A tryptophan on one of the target's helices sat amid the site studied here, with hydrophobic side chains on one side of it and charged and polar ones on the other. The target was a bacterial pilus assembly protein, and the binder was a nanobody of 116 residues.

Target sequence: MQKTIIDSGPLIALFDGSDKYHNKVLNFIKSYKGKLITSWPVITEVSHMLDFNLQVQIDFLKWCEMGGIEVYNITQDEISNIRIMMEKYIDIPMDLANGTLMYIANKEKIKNIVSIDSDFDIYITLKKQSLNNLLKKT

Starting nanobody: QVQLVESGGGLVQPRGSLRLSCAASGFTISDYVVSWYRQAPGKEREMVSTIFVFLDMTNYSDSVKGRFTISRDNAKNTVYLHMNSLKPEDTAVYYCNASNSSGNPWGQGTQVTVSS

Predicted complex (target, then binder):
């Protein structure tokens, strides 16, 4: 089963029909057959950006519960790995949400991402390659 | 005017069936998440079933899974809750909610009573 990291932008766009990327993301989600993986910092960021409607925030969480997305568990022992990565990319910068996604990609050897954010073109995995952004190929 | 109207509630015998309707006016349900909630006297409101219409995905609470089916008819701009094998503990006011970036309307509710 294919595994793909998903960033905040596409998730916000999926649940906000007025977002200019809404239809592009919706079509991707409908056709994607693999597993979408994210982190709690991403979930928090999405929820914050959906604060225009509390019920939309709740519906997003319902979708997560149903397995629309898998939330990766990051433990206290893993914080240093994320901090060191954020230090490496201090000039971009890399925020916490992006840092957790790059950490998960390295640990789980995931090559694919769904993101609207061009910063993922800059971040490099331990295999010295950027993630393949599945949203940009469509 | 944005509105949801529930209908189809009533008195039914145990193991009976009932179909609730949630008809939308003033907006198109195809872009919404539509949920049924219920509230029994003295209890908190609880989710029963949800349909992500724009994703064609459905979810059910454990207490109704296998007995209830949520469905939609986009041409009639309506979501249904087909309830089978009804039990006295299903007695409640059933509320319909629709949600997206444009709004979050609720219906006024419809009473379902399963006689013991």
């Amino acid at each position: 089963m294919q595994k793909t990291i998903i960033d905040s932008g596409p998730l916000i766009a999926l649940f906000d029909g007025s977002d200019k990327y809404h239809n592009k993301v919706l079509n991707f989600i409908k056709s994607y057959k693999g597993k979408l993986i994210t982190s709690w910092p991403v979930i928090t960021e999405v929820s914050h950006m959906l604060d225009f409607n509390l019920q939309v925030q709740i519906d997003f969480l319902k979708w997560c519960e149903m397995g629309g997305i898998e939330v990766y568990n990051i433990t206290q022992d893993e914080i240093s790995n994320i901090r060191i990565m954020m230090e490496k990319y201090i000039d971009i910068p890399m925020d916490l949400a992006n840092g957790t996604l790059m950490y998960i990609a390295n640990k789980e050897k995931i090559k694919n991402i769904v993101s609207i954010d061009s910063d993922f073109d800059i971040y490099i995995t331990l295999k010295k390659q950027s993630l393949n952004n599945l949203l940009k190929k469509t | 005017q944005v509105q949801l109207v529930e209908s189809g509630g009533g008195l039914v015998q145990p193991r009976g069936s009932l179909r609730l309707s949630c008809a939308a006016s003033g907006f198109t349900i195809s872009d919404y998440v539509v949920s049924w909630y219920r509230q029994a006297p003295g209890k908190e409101r609880e989710m029963v079933s949800t349909i992500f219409v724009f994703l064609d995905m459905t979810n059910y609470s454990d207490s109704v899974k296998g007995r209830f089916t949520i469905s939609r008819d986009n041409a009639k701009n309506t979501v249904y809750l087909h309830m089978n094998s009804l039990k006295p503990e299903d007695t409640a006011v059933y509320y319909c909610n629709a949600s997206n970036s444009s709004g979050n309307p609720w219906g006024q509710g419809t009473q379902v009573t399963v006689s013991s």

All structures and effects described here were predicted by computation, and none was tested by experiment. Residues are numbered sequentially along each chain, not by an antibody scheme.

That tryptophan was W63. In the starting model, the binder's CDR2 lay against it and against target L14, F15, L26, I29 and M66. CDR1 reached target D59 and K62, while CDR3 met target Q55 and the loop residues D16, G17, F52 and N53. Both chains had a phenylalanine numbered 52.

## Variant 1: T58K/N97S

Predicted binding under T58K/N97S was improved over the starting design. Position 58, in CDR2, only grazed target M66 as either threonine or lysine. In CDR3, N97 had rested against target Q55, whereas serine found no lasting partner. The hydrogen bonds from binder S35 to target K62 and from binder Y37 to target Q55 and K62 also disappeared. These losses did not explain the gain, and neither mutation could be credited alone. The variant became the working design.

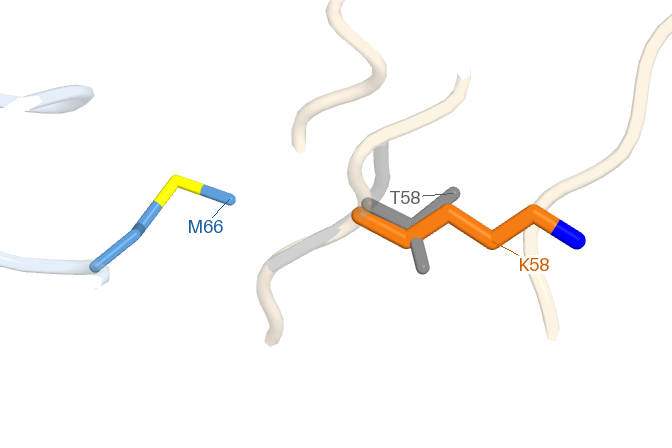
Binder T58K is shown beside target M66, with the old side chain gray, the new one orange and the target blue, as in all close-ups. These views use one predicted model apiece and draw its polar contacts as dashes; the text follows the consensus of the predictions, so the two can differ.

## Variant 2: S101R

The binder carrying S101R was predicted to outperform the working design. The CDR3 serine had touched target D16 and F52 and formed a hydrogen bond with the backbone of target G17. Arginine gave up that bond, kept both packing contacts and added a salt bridge to D16. Pairing a long, positive side chain with this acidic loop residue was the likely benefit. S101R joined T58K/N97S in the working design.

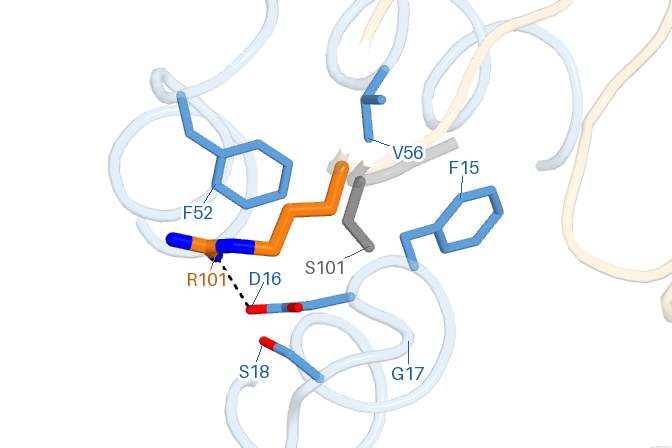
Binder S101R is shown with target F15, D16, G17, S18, F52 and V56.

## Variant 3: S99Y/N104Q

The S99Y/N104Q variant's predicted affinity sank far below that of the working design. Both original CDR3 residues had lain against target Q55, and S99 had also made a hydrogen bond to target D59. The variant could not be placed reliably, so its contacts were unknown. Tyrosine may have been too bulky for the serine's place, although the two effects were not separated. Neither mutation was kept.

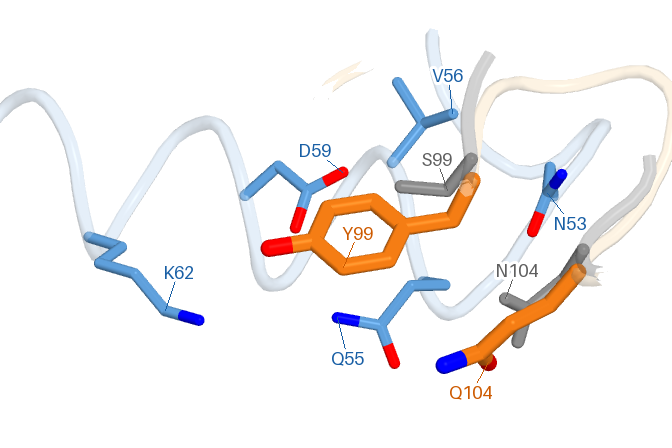
The S99Y/N104Q variant is laid onto the earlier pose, near target N53, Q55, V56, D59 and K62.

## Variant 4: N104V

Under N104V, modelled binding was severely impaired. Valine lost the asparagine's steady contact with target Q55, suggesting that a branched, nonpolar side chain suited this polar spot poorly. The effects also spread: binder F54 and L55 lost target F15 and L14, respectively, and binder N100 traded its hydrogen bond to target N53 for one to G17. Hydrogen bonds regained by binder S35 and Y37 did not compensate, and N104 stayed.

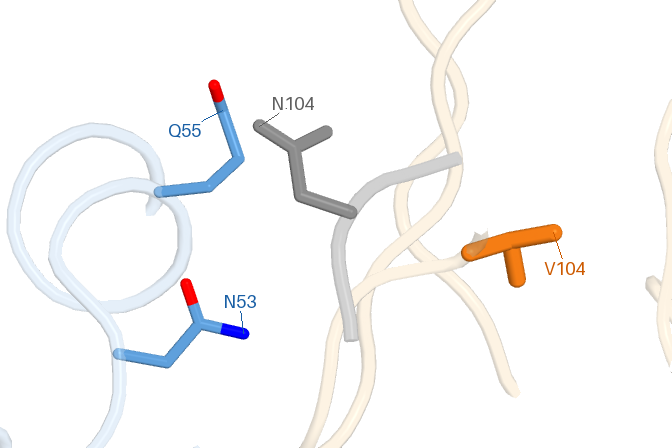
Binder N104V is shown beside target N53 and Q55.

## Variant 5: S35D/G103Y

The binder carrying S35D/G103Y was predicted to underperform the working design by a wide margin. In CDR1, S35 had only brushed target K62. Aspartate formed a salt bridge with that lysine but also came close to the negative target D59, where repulsion may have offset the attraction. In CDR3, tyrosine lost the backbone hydrogen bond that G103 had made to target N53. Either mutation could have been responsible, and both were dropped.

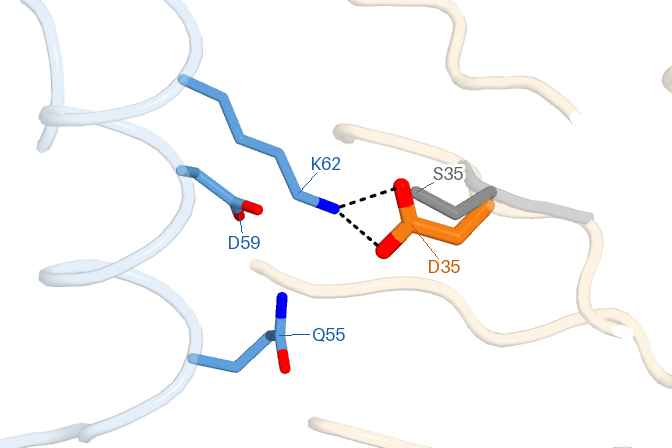
Binder S35D is shown with target Q55, D59 and K62.

## Variant 6: S35Y/F54V

The S35Y/F54V variant's computed affinity fell far below that of the working design. The binder adopted a different pose, with its Y35 against target Q55 and V56. In CDR2, F54 had covered target L14, F15 and L26, whereas valine met L26 and K30. Losing the ring's reach across the hydrophobic patch was a plausible cost, as was the added bulk at position 35. The pair was discarded.

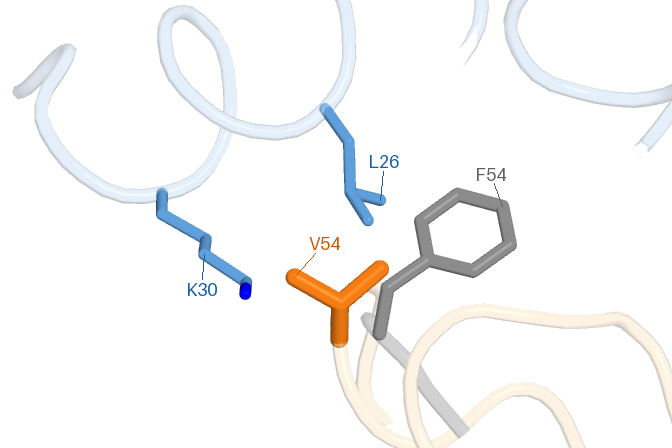
Binder F54V is shown near target L26 and K30, with the old binder laid onto the new pose.

## Variant 7: S99D/G103R

Binding under S99D/G103R was predicted to be greatly weakened. No dependable pose emerged. The original CDR3 residues had supplied hydrogen bonds to target D59 and N53, so aspartate might have faced a like charge at D59, while arginine might not have tolerated the backbone shape that glycine allowed. The working design was unchanged.

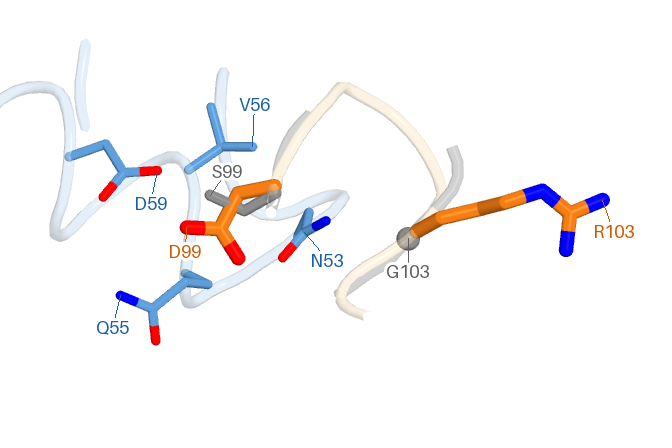
Binder S99D/G103R is shown with target N53, Q55, V56 and D59.

## Variant 8: F52E/L55I

The binder carrying F52E/L55I fell far short of the working design in predicted binding. Binder F52, in CDR2, had nestled among target F15, D59, K62, W63 and M66, and binder L55 among target L14, L26, I29 and W63. In the variant's different pose, glutamate lay against the like-charged D59 and isoleucine had no stable contact. An acid probably fitted badly on a hydrophobic surface bordered by another acid. Neither mutation was retained.

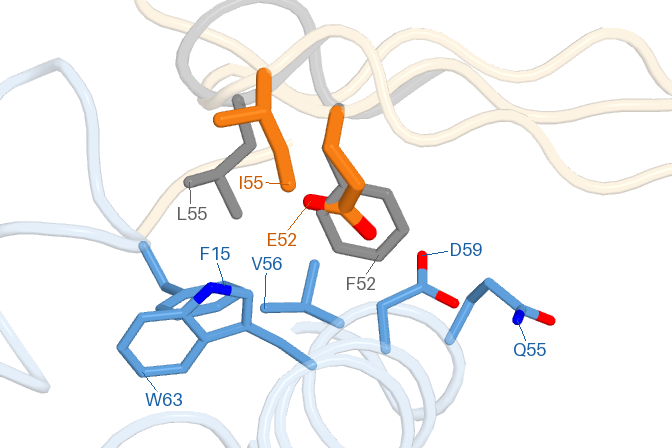
Binder F52E/L55I is shown near target F15, Q55, V56, D59 and W63, with the old binder laid onto the new pose.

## Variant 9: T50H/F52L

The T50H/F52L variant's expected affinity dropped far below that of the working design. T50, in CDR2, had lain against target K62 and hydrogen-bonded to it. In a shifted pose, histidine instead touched target Q55 and bonded to D59. Leucine at binder position 52 kept target F15 and D59 but lost K62, W63 and M66, and binder L55, N59 and S99 also shed contacts. CDR2 seemed to have slipped from its seat, through either mutation or both, and the pair was set aside.

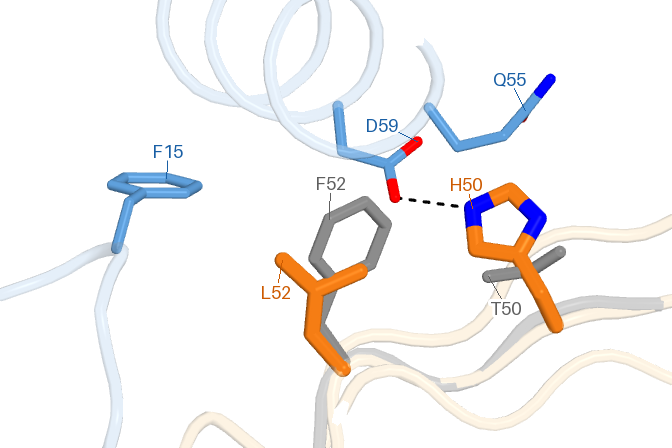
Binder T50H/F52L is shown near target F15, Q55 and D59, with the old binder laid onto the new pose.

## Variant 10: F52V/R101E

Under F52V/R101E, predicted binding was impaired. Of the ring's former target partners, valine retained only W63 and M66. Glutamate recovered the hydrogen bond to the backbone of target G17 but replaced the salt bridge to D16 with a pairing of like charges. Reduced packing and repulsion could each have outweighed the hydrogen bonds that binder S35 and Y37 regained with target K62. The binder kept F52 and R101.

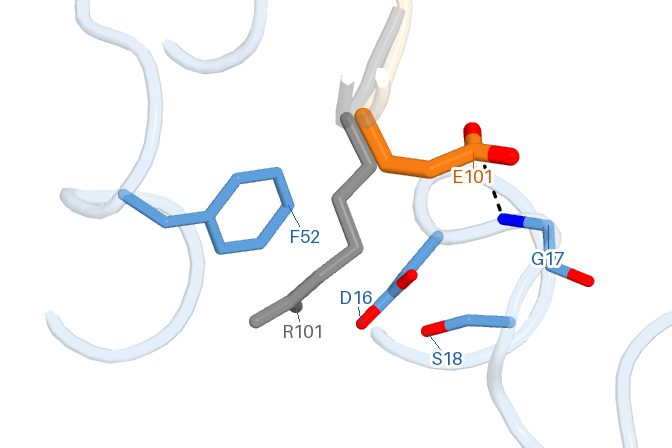
Binder R101E is shown with target D16, G17, S18 and F52.

## Variant 11: S99R

The binder carrying S99R was predicted to bind far less well than the working design. Arginine might have seemed a natural partner for target D59, to which the serine had hydrogen-bonded, yet no reliable pose was found. Tyrosine and aspartate here had accompanied the same result, which pointed to limited room beside target Q55 and D59, whatever the charge. S99 stayed.

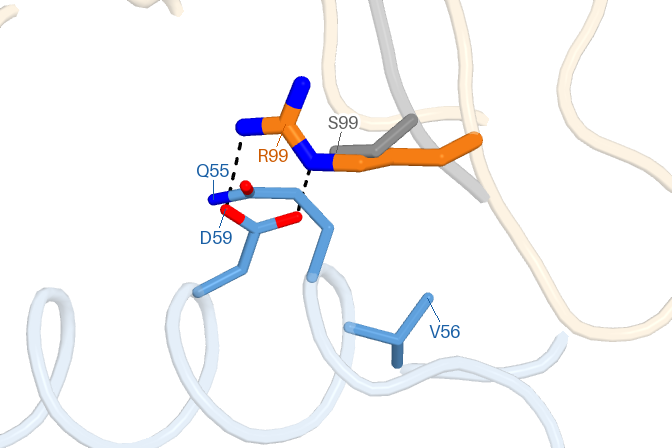
Binder S99R is shown with target Q55, V56 and D59.

## Variant 12: T50W/L55Y

The T50W/L55Y variant's modelled affinity ended up far below that of the working design. Large aromatic residues replaced both the threonine bonded to target K62 and the leucine lodged in the hydrophobic patch. Crowding at either CDR2 position was possible, but the pose was too uncertain to show it. Both mutations were dropped.

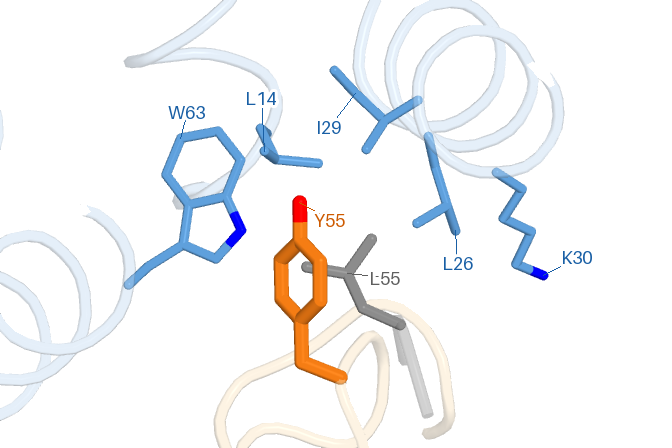
Binder L55Y is shown with target L14, L26, I29, K30 and W63.

## Variant 13: K58E

Predicted binding under K58E was roughly preserved. Glutamate, like lysine, only skimmed target M66, although binder T50 lost its packing against target K62 and binder F54 lost target L26. Tolerance of a charge reversal suggested that charge mattered little at this peripheral position. With no clear gain, the working design kept K58.

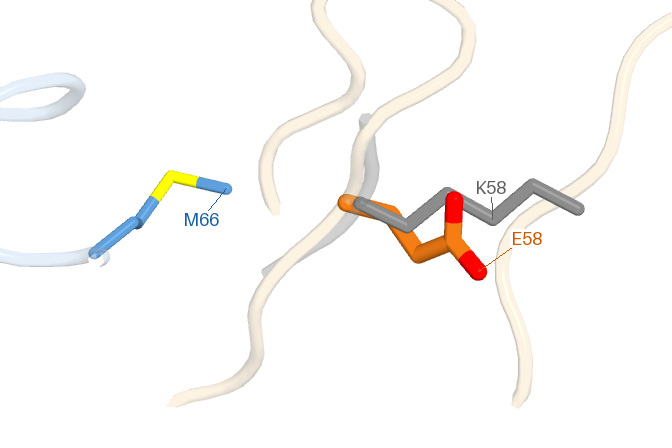
Binder K58E is shown beside target M66.

## Variant 14: F54A

The binder carrying F54A trailed the working design badly in computed binding. Alanine still touched target L26 but no longer reached L14 or F15. The pose shifted, with binder T50 moving from target K62 to Q55 and binder V33 from target D59 to V56. As a single mutation, it supported what the valine variant had hinted: the large ring probably anchored CDR2 on the hydrophobic patch. F54 was retained.

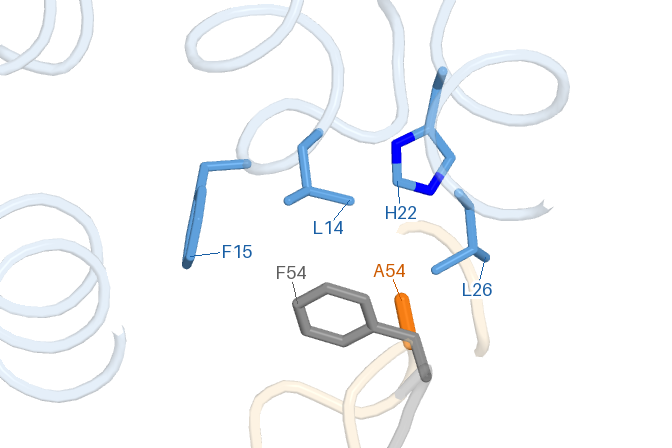
Binder F54A is shown with target L14, F15, H22 and L26.

## Variant 15: T50W

The T50W variant's predicted affinity sank far below that of the working design. Even with binder L55 intact, tryptophan was enough to leave no trustworthy pose. Threonine had offered target K62 a hydroxyl on a compact side chain, and the larger ring probably lacked room there, a reading also consistent with the histidine variant. T50 stayed.

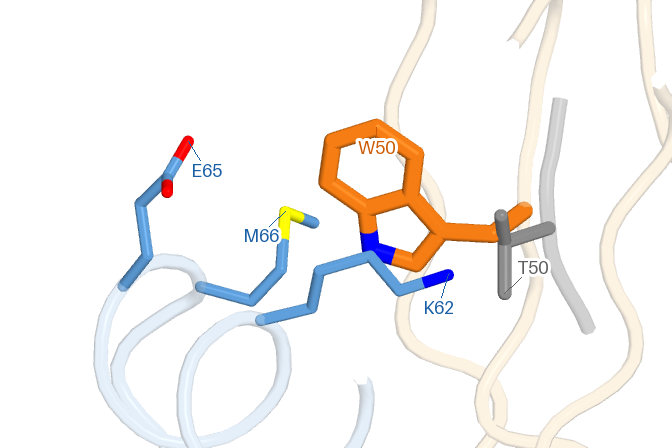
Binder T50W is shown with target K62, E65 and M66.

## Variant 16: V33I

Under V33I, modelled binding was impaired. The CDR1 valine had rested against target D59, and isoleucine kept that contact while also reaching target F15. The contacts did not account for the decline, a reminder that touching more of the target need not mean fitting it better. The mutation was not kept.

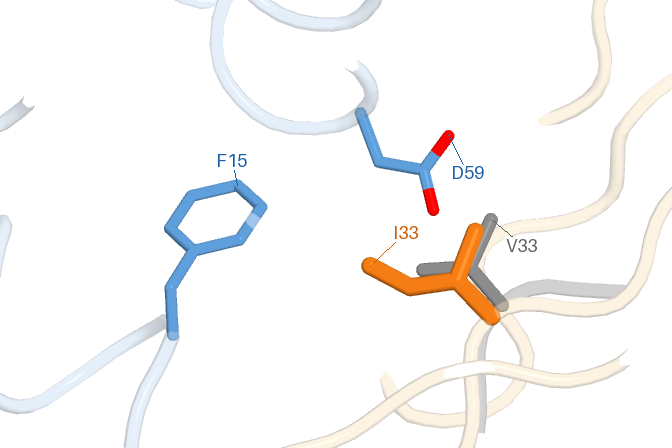
Binder V33I is shown with target F15 and D59.

## The final design

The best design overall was T58K/N97S/S101R. It was predicted to bind far better than the starting nanobody, with moderate confidence in the modelled interface.

Final sequence: QVQLVESGGGLVQPRGSLRLSCAASGFTISDYVVSWYRQAPGKEREMVSTIFVFLDMKNYSDSVKGRFTISRDNAKNTVYLHMNSLKPEDTAVYYCSASNRSGNPWGQGTQVTVSS

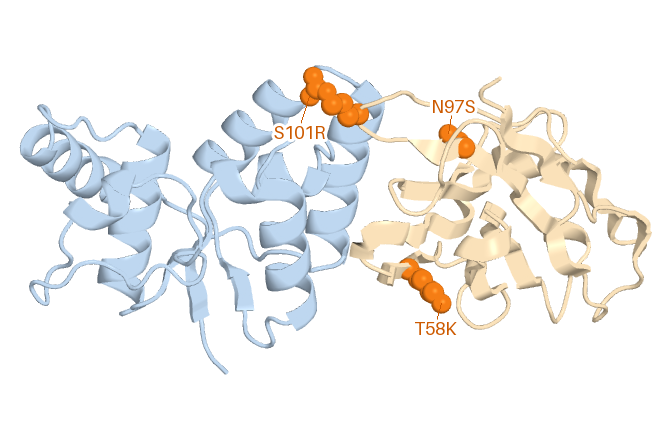
The whole final complex is shown with the target pale blue, the binder pale orange and the T58K/N97S/S101R side chains as orange spheres.

The predictions favored a binder with a hydrophobic CDR2 core: an aromatic ring at position 52 against target F15, W63 and M66, another at 54 over target L14, F15 and L26, and leucine at 55 beside them. The evidence was most direct for F54, since the other two were never mutated alone. Binder M57 and N59 also met target M66 but were not varied.

Around that core, the predictions favored compact residues on the binder: valine at 33, threonine at 50 for target K62, serine at 99 for target D59, asparagine at 104 for target Q55 and, less certainly, glycine at 103 for target N53. Arginine at 101 suited target D16, while binder position 58 accepted either charge. The changes to avoid, by these predictions, were adding bulk at binder positions 33, 50 or 99, shrinking the CDR2 rings, replacing the amide at 104 with valine, and placing acidic side chains near target D16 or D59.